# Nanobody variants against a bacterial glyoxalase-family protein

The target was a bacterial glyoxalase/fosfomycin resistance/dioxygenase domain-containing protein.

Target sequence: MYLGHFSVSLAVKDIRKSLTFYEALGFEKLDGDVEQNWLILKSGEAKIGLFQGMFEEDLLTFNPSDARALEKALKDKGIEPETGTSGDEGPAHFVLKDPDGRTILVDQF

Starting nanobody: QVQLQESGGGLVQPGSSLRLSCAASGFTFDKYFMHWVRQAPGKGPEWVSIISPGGASTNYATSVKGRFSISRDNPSKTLYLQMNSLRPEDSAVYYCARSPPDAPTLYGRGGIDYRGQGTQVTVSS

Computed backbone of the complex, before any changes:
């Protein structure tokens, strides 16, 4: 079972200030738009998302190729998502909580 | 006014390759997720592929994974679909489509809000 590429999705208060900070650390913009309040940054293998005003806590994020299949496999193991996928095809996401209450976003493009 | 114009379709034999193009105008191309969707006669639309605004993330329907490759050239406002190892079941009208960029987060993701007129791909012996 493979959840996909990992990143951390950071809830930021000022995305422009955060962008300047992470660029100084050597991160480069991979995707997103500062005017749309979201950015994906990378430095080597490290991937960080910056999101302003969309959620309040940082998220552990995975980008699988097939979120619906993963959701089914996890349910078969007795792991019930807090929020499930919808629809039959195309982009999808589901949300897990770990035993310590951390939010895990499994987000298929 | 938003326009998406597909081209590059045709009649080919099984196992052939084709490269579809989609020329975009009338909107800020590099701010949108772009998609390919196809529709065969007598069937509903089938989602094929997606690419993020910066081109960094892609995904594919299971039926085409490993054979098709989506790409974009933001300076020329052009979306591409490279189709290899074509099969008769790939025969369809192929549409270029866009979706508005919601963050790829818990707040959801916008659906397709515009698609082009399509280009016909026919794969037969």
């Amino acid at each position: 079972m493979y959840l996909g590429h990992f990143s951390v999705s950071l809830a930021v208060k000022d995305i422009r200030k955060s962008l300047t900070f992470y660029e100084a650390l050597g991160f480069e913009k991979l995707d997103g738009d500062v005017e749309q309040n979201w950015l994906i940054l990378k430095s080597g293998e490290a991937k960080i998302g910056l999101f302003q005003g969309m959620f309040e806590e940082d998220l552990l994020t995975f980008n699988p190729s097939d979120a619906r299949a993963l959701e089914k496999a996890l349910k078969d193991k007795g792991i019930e998502p807090e929020t499930g996928t919808s629809g039959d095809e195309g982009p999808a996401h589901f949300v897990l909580k770990d035993p310590d209450g951390r939010t895990i976003l499994v987000d298929q493009f | 006014q938003v326009q998406l114009q597909e081209s590059g379709g045709g009649l080919v034999q099984p196992g052939s390759s084709l490269r579809l193009s989609c020329a975009a105008s009338g909107f800020t191309f590099d701010k949108y997720f772009m998609h390919w969707v196809r529709q065969a006669p007598g069937k509903g639309p089938e989602w094929v592929s997606i690419i993020s605004p910066g081109g960094a993330s892609t995904n594919y329907a299971t039926s085409v994974k490993g054979r098709f490759s989506i790409s974009r050239d933001n300076p020329s406002k052009t979306l591409y679909l490279q189709m290899n190892s074509l099969r008769p079941e790939d025969s369809a009208v192929y549409y270029c489509a866009r979706s508005p960029p919601d963050a790829p987060t818990l707040y959801g993701r916008g659906g397709i809000d515009y698609r082009g007129q399509g280009t016909q791909v026919t794969v037969s012996s």

All structures and changes in binding reported here were computed, not measured.

## S52T

Binder Ser52, in CDR2, hydrogen-bonded to target Asp31. Replacing it with threonine left predicted binding about the same, and the starting design remained the current lead. Thr52 kept the hydrogen bond and added a contact with target Phe109, presumably through its extra methyl group, but this brought no clear benefit here.

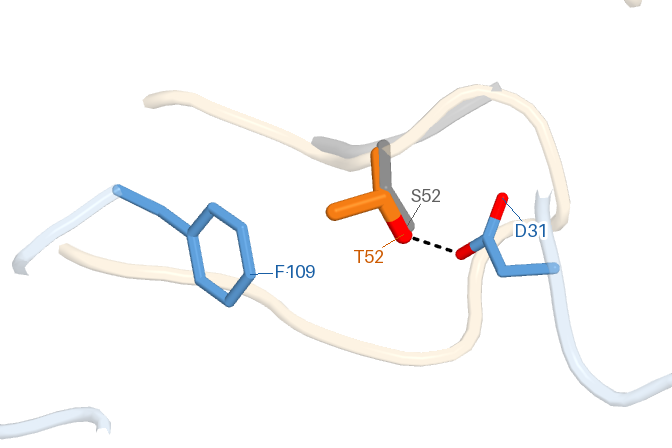
S52T beside target Asp31 and Phe109, with the old side chain in gray, the new one in orange and target residues in blue. Only one of the repeated predictions is pictured each time, with dashes for its possible hydrogen bonds; the discussion ignores those that don't recur across predictions.

## F33G

Phe33 in the binder's CDR1 lay against target Trp38 and Phe109. Its mutation to glycine gave a large predicted loss and was not kept. The design could not be placed reliably on the target. Glycine has no side chain, so the likely cost was the ring that had bridged these aromatic residues, perhaps compounded by a more flexible loop.

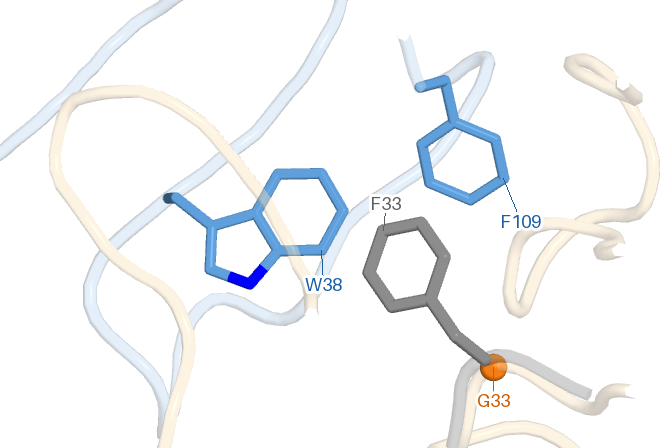
F33G with target Trp38 and Phe109.

## K31Y and G54R

This design changed binder Lys31 in CDR1, which formed a salt bridge with target Asp33, and binder Gly54 in CDR2, whose backbone hydrogen-bonded to target Asp31. It was predicted to bind better and became the current lead.

Tyr31 gave up the salt bridge but rested against target Asp33 and Gln36. Arg54 retained the backbone bond, packed against target Asp31 and hydrogen-bonded to the backbone of target Gly32, although it lay near the like charge of target Lys29. The broader contact may have outweighed the electrostatic costs, but neither mutation can be credited alone.

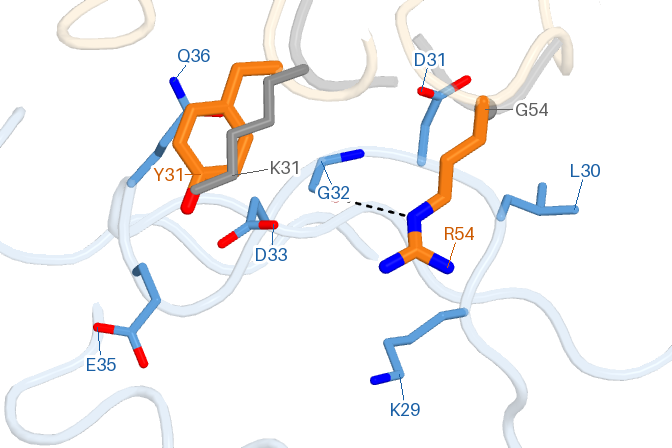
K31Y and G54R with target Lys29, Asp31, Gly32, Asp33 and Gln36.

## P104H and Y107H

Histidines replaced binder Pro104 and Tyr107 in CDR3, neither of which touched the target consistently in the current lead. The design was a much poorer predicted binder and was set aside.

No dependable model of its complex emerged, so the contacts offered no direct explanation. In the starting design, however, Pro104 had touched target Trp38 and Phe51, and Tyr107 had touched target Met54. The polar histidines may have suited this hydrophobic surface poorly, or losing proline may have reshaped the loop.

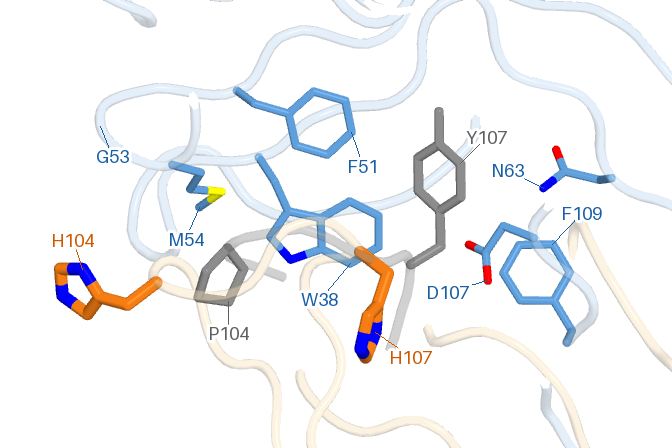
P104H and Y107H laid onto the earlier design's pose, with target residues including Trp38, Phe51 and Met54.

## Y31M

Binder Tyr31, which contacted target Asp33 and Gln36, was changed to methionine. The mutation was computed to be strongly unfavorable, and tyrosine was retained.

Met31 reached the same residues and added a hydrogen bond from its backbone to target Gln36, while binder Tyr107 gained contact with target His93. However, binder Ala56 lost its packing and backbone bond with target Asp31, and binder Ala103 lost contact with target Trp38. A rigid ring may have seated the binder better than a flexible chain did.

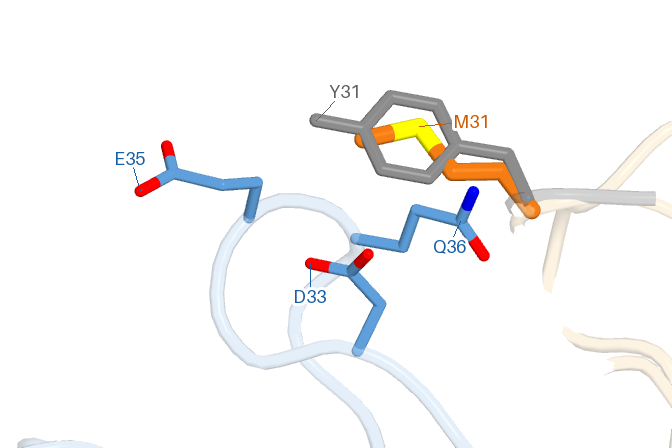
Y31M with target Asp33, Glu35 and Gln36.

## S52D

Aspartate replaced binder Ser52, the hydrogen-bond partner of target Asp31. This design underperformed the current lead by a wide margin in silico and was dropped. Its position on the target was uncertain. A charged aspartate cannot donate a hydrogen bond as a hydroxyl does, and it probably also repelled the target's carboxylate.

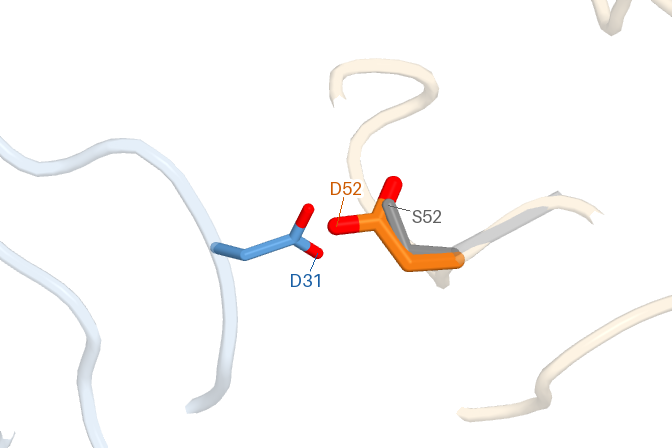
S52D laid onto the earlier design's pose, beside target Asp31.

## I50L

Binder Ile50 in CDR2, which packed against target Phe109, was exchanged for its isomer leucine. A large predicted loss followed, so isoleucine stayed.

Leu50 touched target Pro91 as well as Phe109. Binder Tyr31 also gained a backbone bond to target Gln36, and binder Leu106 reached target Phe51. Against this, hydrogen bonds were lost between binder Ala56 and target Asp31 and between binder Asn59 and target Ser65, and binder Ala103 parted from target Trp38. Moving the side chain's branch point may have shifted the binder enough to disturb these contacts.

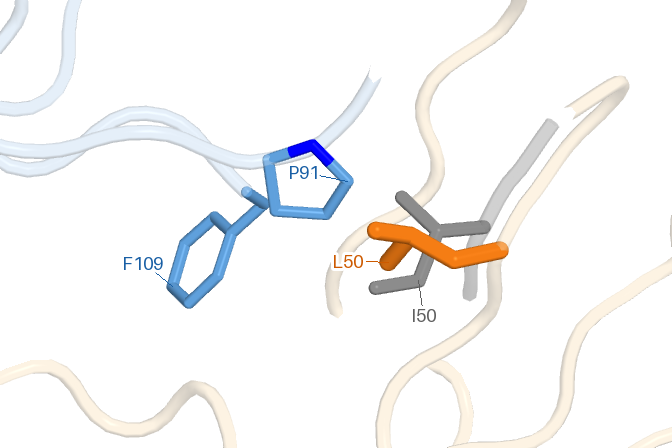
I50L with target Pro91 and Phe109.

## D30K

Binder Asp30 in CDR1 had no persistent contact with the target. Reversing its charge with lysine produced a predicted gain, and the mutation joined K31Y and G54R in the current lead. Lys30 only grazed target Asp33. The likely benefit was electrostatic, since the mutation removed a negative charge near the target's acidic stretch of Asp31, Asp33 and Glu35.

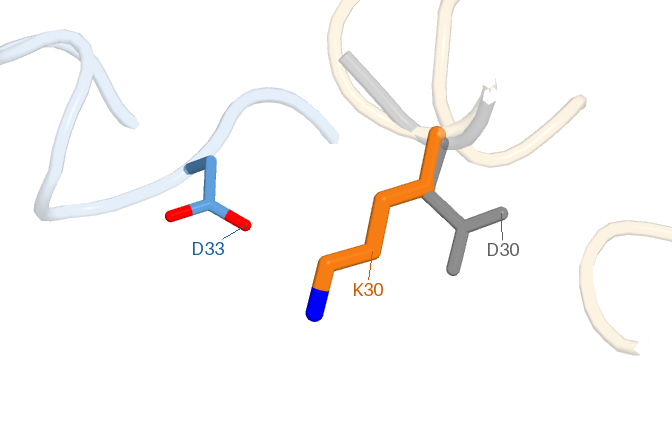
D30K with target Asp33.

## S57K

Lysine was introduced at binder Ser57, a CDR2 residue lying against target Phe109. The design was predicted to bind far worse and was not carried forward. Lys57 still touched Phe109, but its binder neighbor Ala56 lost the backbone hydrogen bond to target Asp31. The long, charged side chain may have displaced this part of the loop.

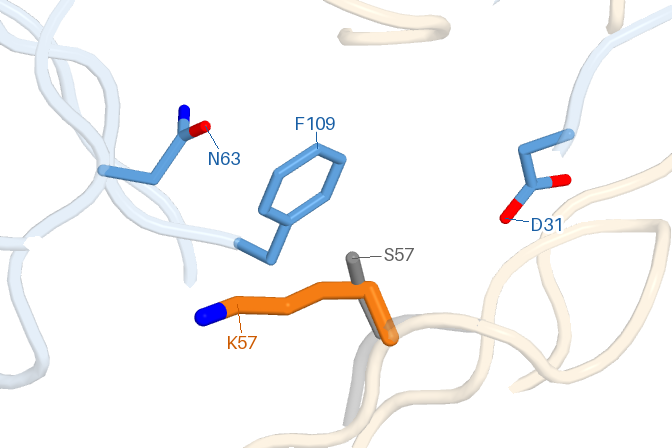
S57K with target Asp31, Asn63 and Phe109.

## S52R and A103R

Arginines replaced binder Ser52, which hydrogen-bonded to target Asp31, and binder Ala103 in CDR3, which sat among target Trp38, Phe51 and Met54. Together the mutations were computed to be highly unfavorable, and neither was kept.

The complex could not be modelled with confidence. Crowding was plausible at either site, and Arg103 would also have brought a charge into a hydrophobic patch, but the two effects could not be separated.

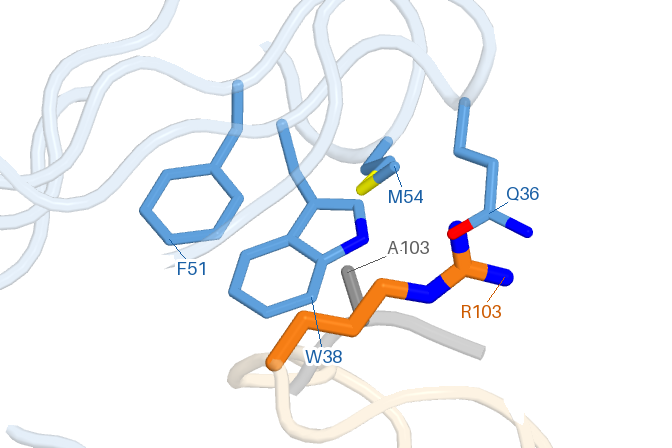
A103R with target Gln36, Trp38, Phe51 and Met54.

## K30N

Binder Lys30, in marginal contact with target Asp33, was mutated to asparagine. Predicted binding was essentially unchanged, and the current lead kept lysine. Asn30 made no lasting contact with the target. That a neutral residue served about as well suggested that D30K had helped mainly by removing the acid.

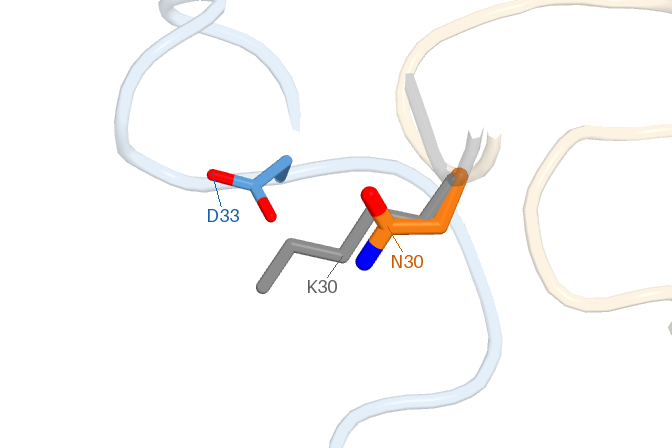
K30N with target Asp33.

## S52T in the D30K, K31Y, G54R background

Binder Ser52, still hydrogen-bonded to target Asp31, was again changed to threonine. The design outperformed the current lead in silico and replaced it.

As before, Thr52 preserved the hydrogen bond and added packing against target Phe109. These contacts did not explain why the same mutation had been neutral in the starting design. The intervening mutations, including nearby G54R, may have positioned CDR2 so that the extra methyl group became useful.

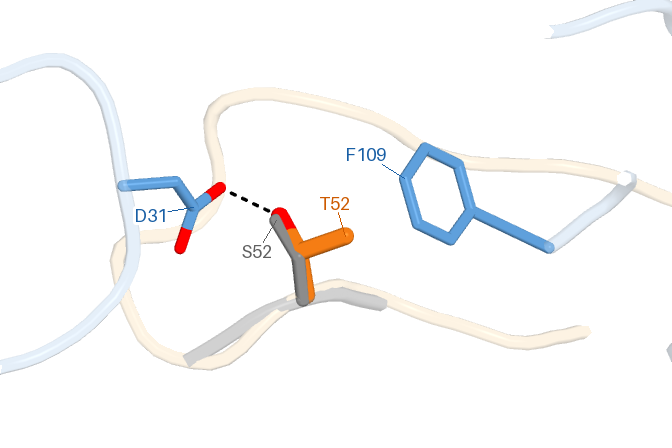
S52T with target Asp31 and Phe109.

## R109S

Binder Arg109 in CDR3 formed a salt bridge with target Asp107, hydrogen-bonded to the backbone of target Gln108 and lay against target Phe109. With serine in its place, the design was a poorer predicted binder, so arginine was retained.

Ser109 had no stable partner on the target. Elsewhere in CDR3, Ala103 lost contact with target Trp38 and Phe51, and Pro101 traded its backbone bond to Trp38 for packing. Binder Thr105 gained contact with target His93, and binder Leu106 a backbone bond to target Asp107. These additions apparently did not make up for arginine's reach and charge.

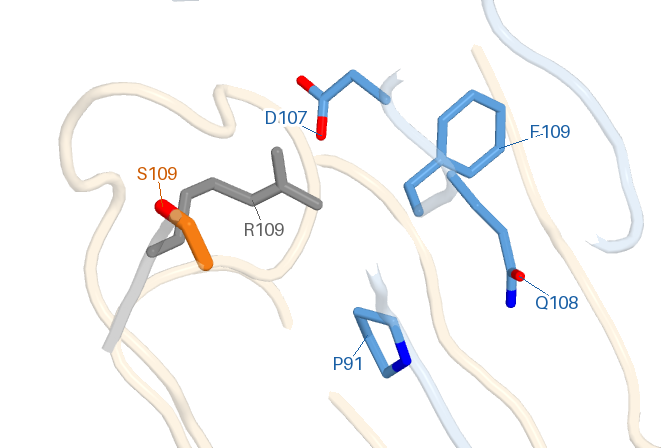
R109S with target Pro91, Asp107, Gln108 and Phe109.

## N59H

Binder Asn59 in CDR2 hydrogen-bonded to the backbones of target Ser65 and Phe109. Histidine at this position led to a large predicted loss, leaving the current lead unchanged. His59 packed against Phe109, as binder Pro104 now did too, but made neither hydrogen bond. The bulkier ring probably could not reproduce the geometry of the asparagine amide.

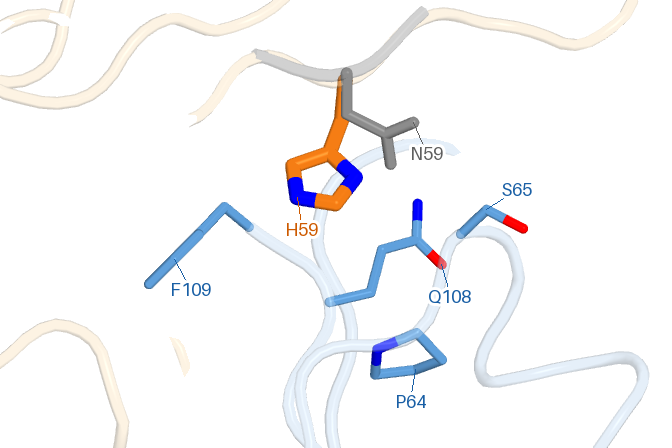
N59H with target Pro64, Ser65, Gln108 and Phe109.

## P104E

In the current lead, binder Pro104 rested on target Trp38 and Phe51. Its mutation to glutamate was computed to be unfavorable and was not adopted.

Glu104 did not engage the target consistently. Binder Ala103 also lost contact with both aromatic residues, and binder Pro101 lost its backbone bond to Trp38. As the design containing P104H had suggested, proline may both shape the loop and supply a nonpolar surface suited to this patch.

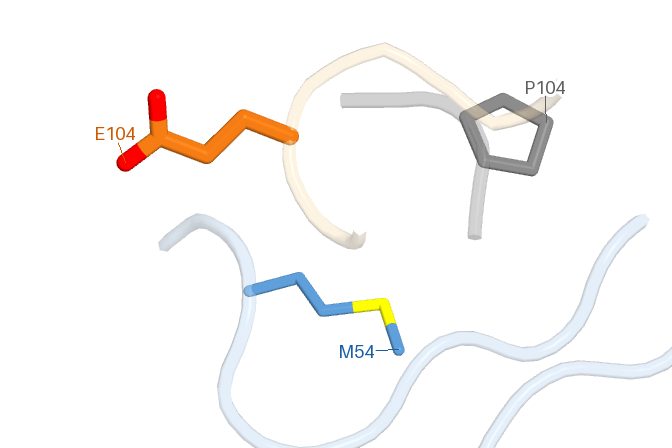
P104E with target Met54, with the old binder laid onto the new pose.

## T105P and L106R

In CDR3, binder Thr105 brushed target Met54, His93 and Leu105, while binder Leu106 packed against target Leu59 and Val95 and made a backbone hydrogen bond to His93. With proline and arginine in their respective places, the design was predicted to bind worse and was discarded.

Neither new residue held contact with the target. Hydrogen bonds were also lost between binder Pro101 and target Trp38 and between binder Arg109 and target Gln108. Proline may have distorted the loop, or arginine may have been excluded from the aliphatic surface; the paired mutations left this unresolved.

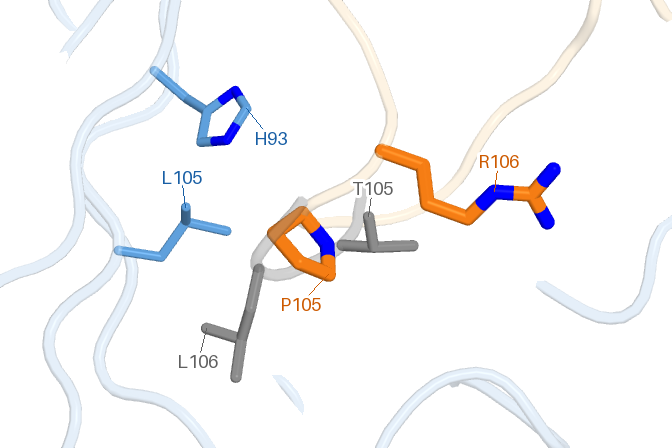
T105P and L106R with target His93 and Leu105, with the old binder laid onto the new pose.

## D30K, K31Y, S52T and G54R combined

The best design overall carried these four mutations. It was predicted to bind far better than the starting nanobody, and its interface was modelled with confidence.

Final sequence: QVQLQESGGGLVQPGSSLRLSCAASGFTFKYYFMHWVRQAPGKGPEWVSIITPRGASTNYATSVKGRFSISRDNPSKTLYLQMNSLRPEDSAVYYCARSPPDAPTLYGRGGIDYRGQGTQVTVSS

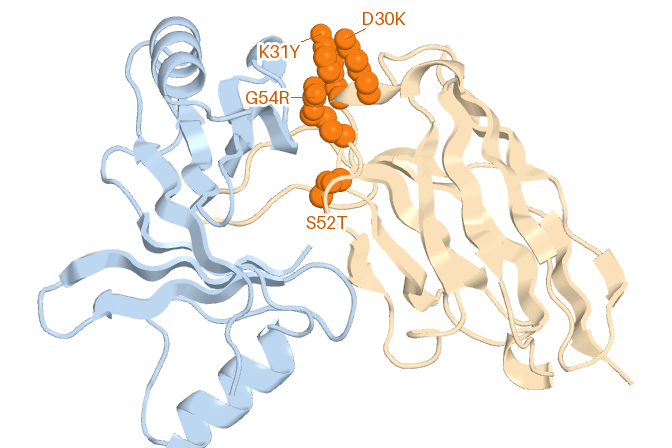
The whole final complex, with the target in pale blue, the binder in pale orange and the side chains that differ from the start as orange spheres.

The predictions favored a binder that covered the target's aromatic and aliphatic surface with closely fitting nonpolar groups. Binder Phe33 spanned target Trp38 and Phe109, and binder Ile50 met Phe109 with a shape that leucine did not replace. In CDR3, compact Ala103 and Pro104 covered target Trp38 and Phe51, while Leu106 lay against target Leu59 and Val95. Framework Trp47, which was never varied, contacted the target loop from Glu89 to Pro91.

Around this core, the predictions favored a small hydroxyl side chain at binder position 52 for target Asp31, preferably threonine once the other mutations were present. They also favored an amide at position 59 for the target backbone, arginine at 109 for target Asp107, tyrosine over methionine at 31, and a neutral or positive residue at 30. Binder Arg54 fitted beside target Asp31, although its own contribution was never isolated.

The predictions argued against acidic residues at binder positions 30, 52 and 104, removal of the ring at 33 and lysine at 57. Adding positive charge was no general solution despite the target's acidic residues: the paired mutations that put arginine at 52 and 103, or at 106 beside a new proline, both gave predicted losses.